The target is an odorant binding protein from Phlebotomus.

Target sequence: MSKAVEKGVTYEQFLQNAKSLRKTCQPKHKVSDELADQLGKKNFPEDKNLKCYVKCFLEMAQTMKRGKINVEAAIRQIDILVPEHLRNDYKATVQACKDSFKGIKDNCEASYIFLKCSAEQNPSYEFP

Starting nanobody, numbered sequentially along the chain: QVQLQESGGGLVQAGGSLRLSCKASGISFDDYIVTWYRQAPGKERELVALIFGVVFIYTVDSVKGRFTISRDNVQNTVYLEMNNLKPEDTAVYYCNADNIFEGLDYWGQGTQVTVSS

Predicted structure:
């Protein structure tokens, strides 16, 4: 059964939800605004708190959990949570990056590697 | 056995209000994206609102400010509060629960909402 919707979430709603995730996760992991802003600039500094901030972000977005992605479910959810004009880029990114963290046992590190891969692969990448 | 049971639909005059409920048995909504969809006769099903986790609520622009989605974890129930209803809101409203990690997807039978002029 397809869950794709004709219009879906707007780009503004998509961005506002990402900002809400940052507002929730950033203070929890003691990440400064300057450090968190690096992710939107496609910079991935080696910082333990930032990596666990990314884990918090992706888990609350239900993209990853315990260092895992269910690709089929993720593809289905892109049809719900991602604006229609971005869906192909996000789906291709999940396929390209699904194995980027293979063998990584630390879940913060796994999440960070996936996001870094996504920044490299997704032409529509944005991160607040 | 998993069941989603919608209730609270009915006939209402324009400007009125309804509260839809989706009660789950056999699952806990905590692990699910719960979405309200609607489908008017002859039209494609469309997303109305969804809730997942504690912080995520999405509502489509056409109902923003009028419809509110919420969850009661004690009752294992998701609500759609519909205010200032318009004839355009007339549809069958469906509850969907989707677990992104298990590939599990459940649907209720739907509840009719009819808004008269």
């Amino acid at each position: 059964m397809s869950k794709a919707v004709e219009k879906g979430v707007t780009y503004e709603q998509f961005l506002q939800n990402a900002k809400s995730l940052r507002k929730t996760c950033q203070p929890k992991h003691k990440v400064s605004d300057e450090l968190a802003d690096q992710l939107g600039k496609k910079n991935f500094p080696e910082d333990k708190n930032l990596k666990c901030y990314v884990k918090c972000f992706l888990e609350m977005a239900q993209t990853m959990k315990r260092g895992k992605i269910n690709v089929e479910a993720a593809i289905r959810q892109i049809d719900i949570l991602v604006p229609e004009h971005l869906r192909n880029d996000y789906k291709a990114t999940v396929q390209a990056c699904k194995d980027s963290f293979k063998g990584i046992k630390d879940n913060c590190e796994a999440s960070y590697i996936f996001l870094k891969c996504s920044a490299e692969q997704n032409p529509s990448y944005e991160f607040p | 056995q998993v069941q989603l049971q919608e209730s609270g639909g009915g006939l209402v005059q324009a400007g009125g209000s309804l509260r839809l409920s989706c009660k789950a048995s056999g699952i806990s909504f905590d692990d699910y994206i719960v979405t309200w969809y609607r489908q008017a006769p002859g039209k494609e099903r469309e997303l109305v609102a969804l809730i997942f986790g504690v912080v995520f609520i999405y509502t489509v622009d056409s109902v923003k400010g009028r419809f509110t989605i919420s969850r009661d974890n004690v009752q294992n129930t998701v609500y759609l509060e519909m205010n200032n209803l318009k004839p355009e809101d007339t549809a069958v409203y469906y509850c969907n629960a989707d677990n992104i990690f298990e590939g599990l997807d459940y649907w209720g039978q739907g509840t009719q909402v009819t808004v008269s002029s």

All structures and outcomes here are computed predictions, and none has been measured in an experiment.

## Candidate 1

F101P + E102Y, in the nanobody's CDR3, scores about the same as the starting design. Neither version settles into a reliable position on the target, so there are no contacts to compare. The starting design remains the best so far.

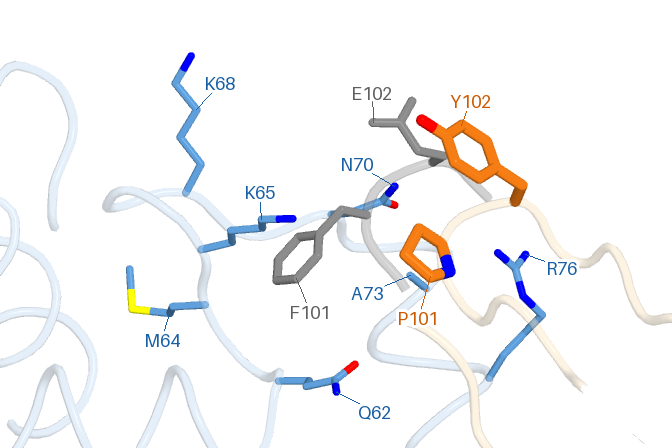
F101P + E102Y near target Q62, M64, K65 and N70, with old side chains in gray, new ones in orange and target residues in blue. The close-ups each come from a single predicted structure, whose polar contacts are dashed; the text counts only contacts that most of the models share.

## Candidate 2

Y58I + F101W scores above the starting design, and both mutations are kept. A defined pose appears: I58 in CDR2 rests against the target's hydrophobic V9 and L81, while W101 in CDR3 lies along target M64, K65, K68, I69 and N70. The broad indole ring plausibly suits the methionine and the aliphatic stems of the lysines, but either mutation could be responsible.

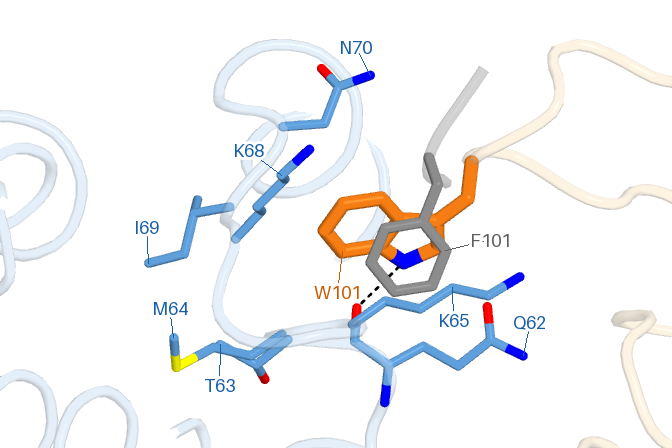
F101W beside target M64, K65, K68, I69 and N70.

## Candidate 3

F56A + D98R comes out level with the best design so far and is not kept. In CDR2, F56 covers target N17, L21, A61 and L81, whereas alanine makes no lasting contact. In CDR3, D98 gives up its salt bridge to target R76, and the arginine leans on I80 instead. The pose shifts, which may offset these losses.

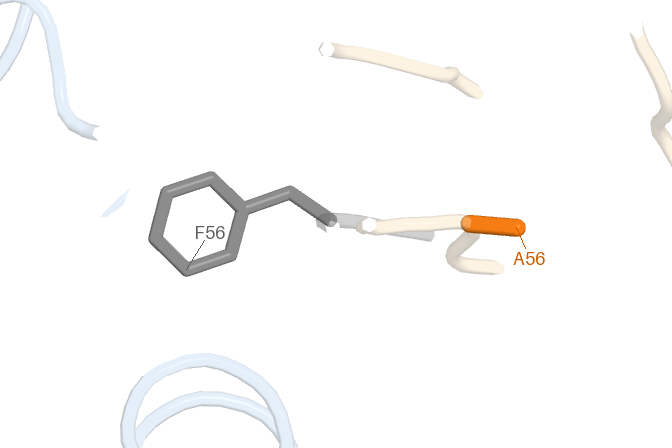
F56A, with the old binder laid onto the new pose and no target residue near enough to draw.

## Candidate 4

I57S + W101M scores below the best design so far, and the pose becomes uncertain. I57 in CDR2 only grazes target N17, while W101 spreads across the target loop around M64 and K65. Losing that ring is the likelier cause, though serine could also unsettle CDR2.

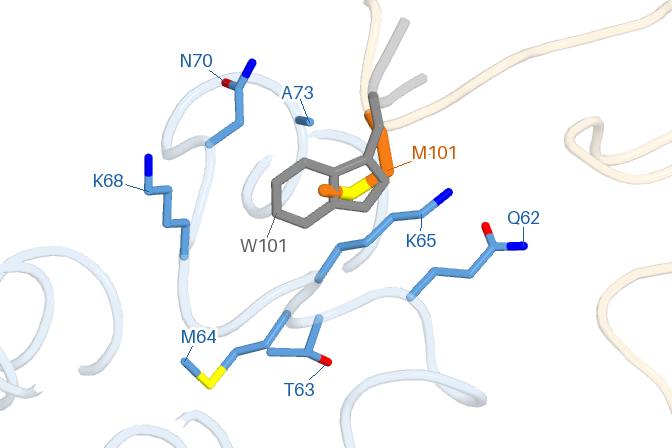
W101M near target Q62, M64, K65, K68 and N70.

## Candidate 5

I33L, in CDR1, scores above the best design so far and is carried forward. Isoleucine just brushes target I80, whereas leucine sits firmly against it. The nanobody's I100 also gains contact with I80, although its I58 leaves target L81. The two side chains are the same size, so leucine's branching, farther from the backbone, probably fits this hydrophobic spot better.

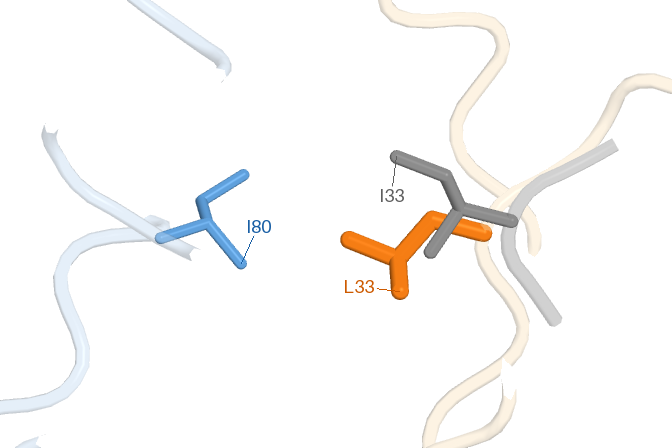
I33L next to target I80.

## Candidate 6

With I58S, the design scores below the best so far. The CDR2 isoleucine nestles against target V9, but serine makes only glancing contact with V9 and Q13. It seems too small to engage this patch, and I58 stays.

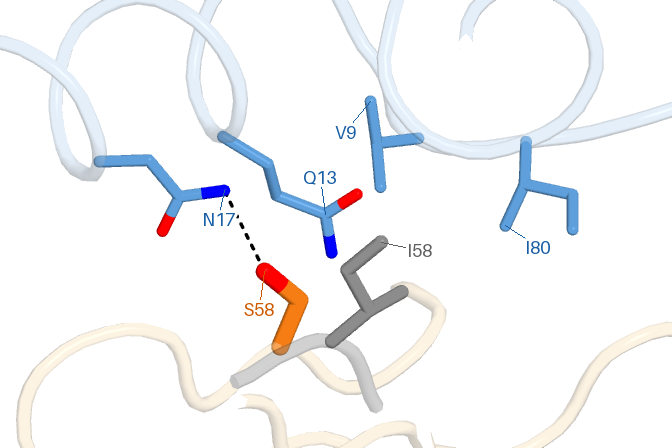
I58S among target V9, Q13, N17 and I80.

## Candidate 7

F52M + F56N + D105H ties roughly with the best design so far, and none is kept. In CDR2, M52 retains the phenylalanine's contacts with target Q62 and L81 and adds A61, while N56 holds target N17 and trades L81 for L21. In CDR3, a faint contact from D105 to target K3 becomes a hydrogen bond from H105 to S2.

Elsewhere, the nanobody's V55 loses target L21, and its E44 comes near the like-charged target E6. Gains and losses may cancel.

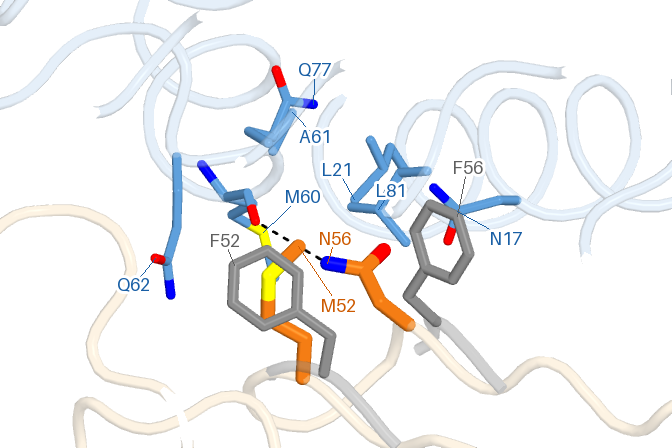
F52M + F56N near target N17, L21, A61, Q62 and L81.

## Candidate 8

V55I, in CDR2, scores neither above nor below the best design so far. Isoleucine keeps valine's contact with target L21 and reaches S20, while the nanobody's I100 loses contact with target R76. The extra carbon is tolerated without evident benefit, so V55 stays.

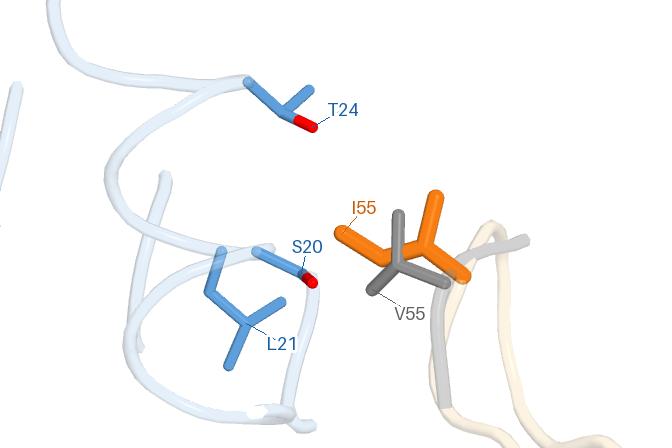
V55I beside target S20, L21 and T24.

## Candidate 9

V54N + I100F + D105H scores far above the best design so far, and all three are adopted. The pose shifts. In CDR3, F100 keeps the isoleucine's contacts with target A73, Q77 and I80, adds Q62, and moves its backbone hydrogen bond from R76 to Q62. H105 lies against target R76 and hydrogen bonds to it, where D105 only skims K3. Position 54 in CDR2 has no consistent contact before or after.

The nanobody's D31 gains a backbone hydrogen bond to target Q62 and its L33 reaches L81, while its W101 leaves I69 and N70. The larger ring at 100 may seat CDR3 better between the target's loop and helix, but no mutation can be credited alone.

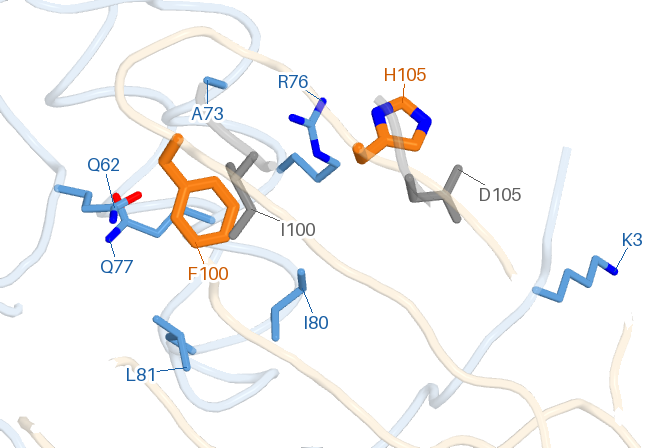
I100F + D105H among target Q62, A73, R76, Q77 and I80.

## Candidate 10

L33D + T59K + F100V scores far below the best design so far and has no dependable pose. Aspartate puts a charge where L33 meets the target's nonpolar I80 and L81, and valine is much smaller than the F100 ring that spans target Q62 to I80. T59 in CDR2 hydrogen bonds to target Q13 through backbone, so lysine's effect is harder to judge.

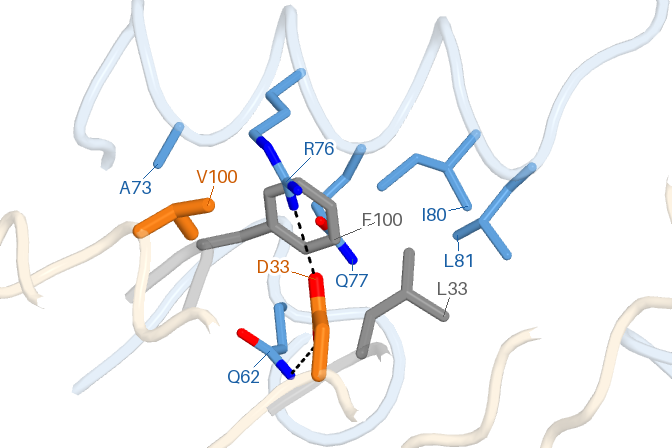
F100V + L33D near target Q62, A73, Q77, I80 and L81.

## Candidate 11

D31N + L33K + H105L also falls far below the best design so far, leaving the placement unresolved. Before the change, D31 makes a backbone hydrogen bond to target Q62, L33 covers I80 and L81, and H105 hydrogen bonds to R76, which a leucine side chain cannot do. Both charges tried at 33 accompany a large drop, suggesting that this spot needs a nonpolar partner, though neither is tested alone.

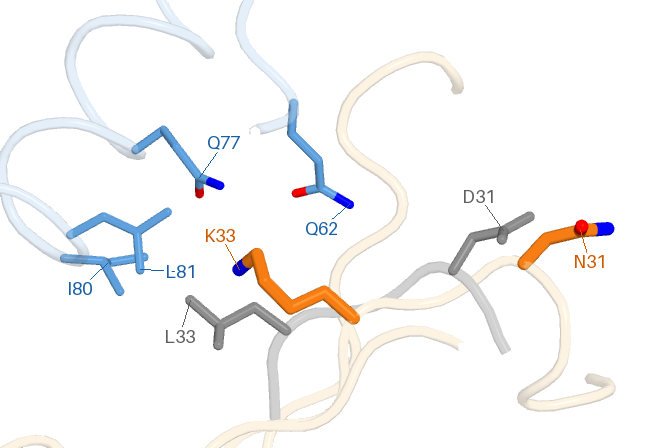
L33K + D31N near target Q62, Q77, I80 and L81.

## Candidate 12

L50K + I58T, both in CDR2, scores far below the best design so far, and no clear pose remains. L50 normally touches target L81, and I58 touches V9 and Q13. Lysine would bring a charge to the hydrophobic patch, probably a harsher change than threonine, which keeps isoleucine's branched shape.

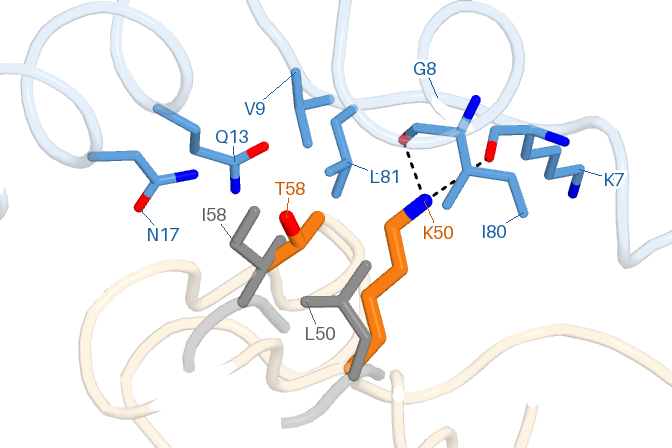
L50K + I58T near target V9, Q13, N17, I80 and L81.

## Candidate 13

For D30S + V55G + F56I, the result is far below the best design so far. Position 30 in CDR1 has no stable contact either way. Glycine drops V55's contact with target L21, and I56 meets S20 and L21 in place of the phenylalanine's N17 and L81. The nanobody's D31, L33 and F52 also lose contacts with target Q62, I80 and A61, respectively, so the disturbance seems to spread beyond the CDR2 tip.

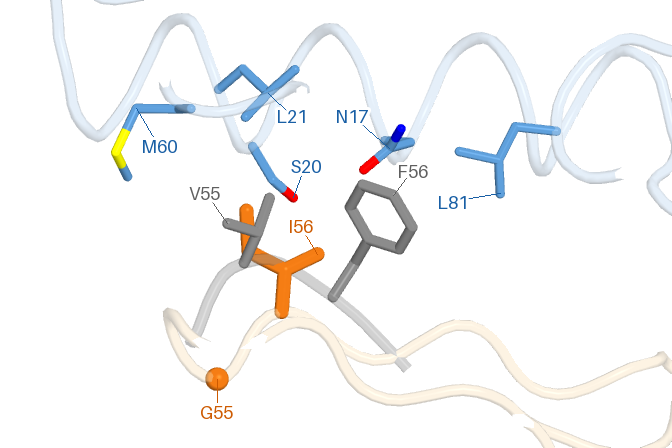
F56I + V55G beside target N17, S20, L21 and L81.

## Candidate 14

I58T + E102Y scores above the best design so far, and both are retained. T58 gives up target V9, keeps Q13 and hydrogen bonds to N17. Threonine offers a hydroxyl along with a methyl group that serine lacks, which may suit this partly polar patch. In CDR3, Y102 rests against target K65, replacing the glutamate's salt bridge to it.

The two contributions cannot be separated, but the result points to L50K as the likelier problem in candidate 12.

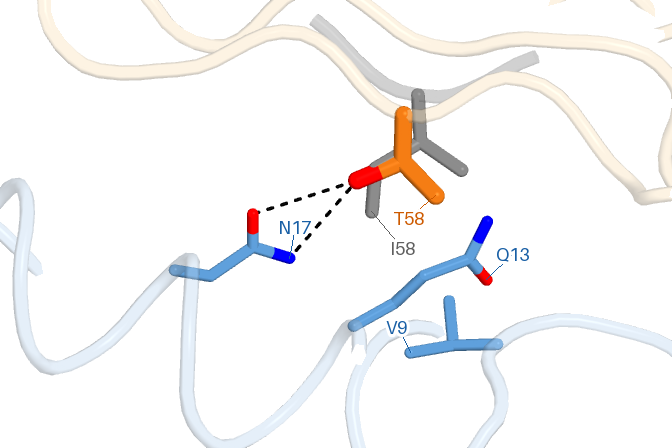
I58T beside target V9, Q13 and N17.

## Candidate 15

V55G + F56N lands far below the best design so far. Glycine loses valine's contacts with target S20 and L21. N56 hydrogen bonds to S20 but gives up the ring's contacts with N17, L21 and L81, and the nanobody's L33 and F52 lose contacts too.

Both candidates with V55G drop steeply, whereas those that replace F56 and keep V55 hold level. Glycine is therefore the main suspect, perhaps through lost packing or a looser loop, although the backgrounds differ.

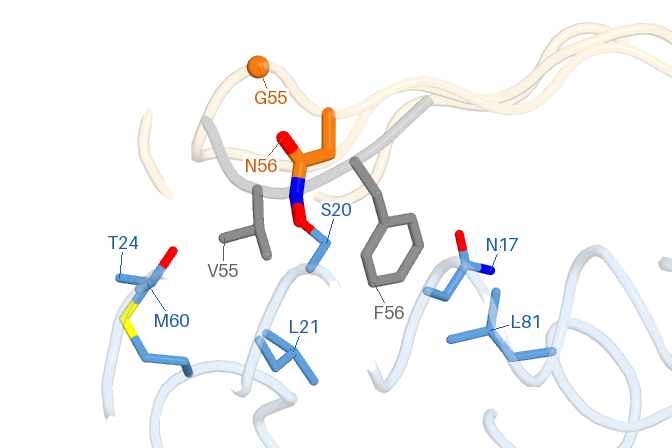
F56N + V55G near target N17, S20, L21 and L81.

## Candidate 16

L33F scores below the best design so far and is set aside. Phenylalanine keeps target L81 but leaves I80 for A61 and Q62, while the nanobody's F52 loses A61. The ring appears to intrude on its neighbor's space, so hydrophobicity alone is probably not enough at 33.

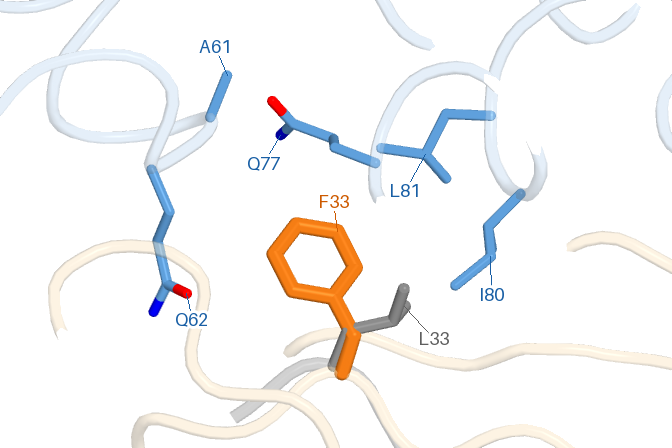
L33F among target A61, Q62, I80 and L81.

## The final design and what the target wants

The best design overall is candidate 14, which differs from the start by I33L + V54N + Y58T + I100F + F101W + E102Y + D105H. It scores far above the starting nanobody and has a confidently predicted interface.

Final sequence: QVQLQESGGGLVQAGGSLRLSCKASGISFDDYLVTWYRQAPGKERELVALIFGNVFITTVDSVKGRFTISRDNVQNTVYLEMNNLKPEDTAVYYCNADNFWYGLHYWGQGTQVTVSS

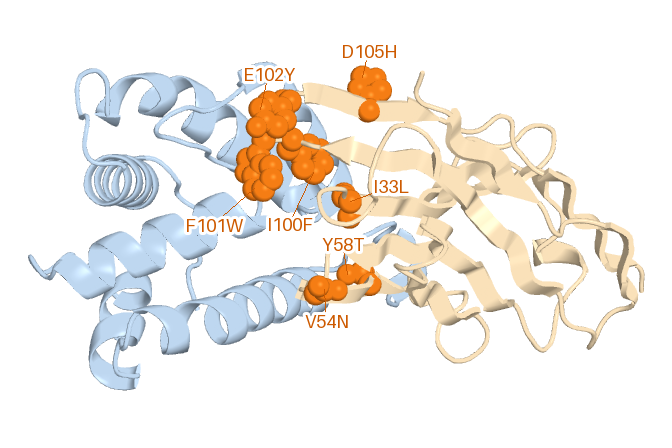
The whole final complex, with the target in pale blue, the nanobody in pale orange and side chains that differ from the start as orange spheres.

The predictions favor nonpolar cover for the target's I80 and L81, supplied by the nanobody's L33, L50 and F100. Position 33 has the most direct evidence, with leucine scoring above both isoleucine and phenylalanine.

In CDR3, they favor aromatic side chains, although each arrives alongside other mutations. F100 spans target Q62, A73, R76, Q77 and I80. W101 contacts target E59, Q62 and K65 and hydrogen bonds to the backbone of E59 and M64, and Y102 lies against K65. Target R76 takes polar partners: a hydrogen bond from the nanobody's N96 and a salt bridge from D98, with H105 alongside.

In CDR2, the predictions favor valine or isoleucine at 55 against target S20 and L21, and a branched residue at 58, where threonine meets target Q13 and N17. F52 and F56 add contacts but appear more replaceable. Backbone hydrogen bonds from the nanobody's D31 and T59 to target Q62 and Q13, respectively, help complete the interface.

The predictions disfavor phenylalanine at 33 and serine at 58. On evidence from combined mutations only, they also argue against charges at 33 or 50, glycine at 55, and smaller side chains in place of F100 or W101.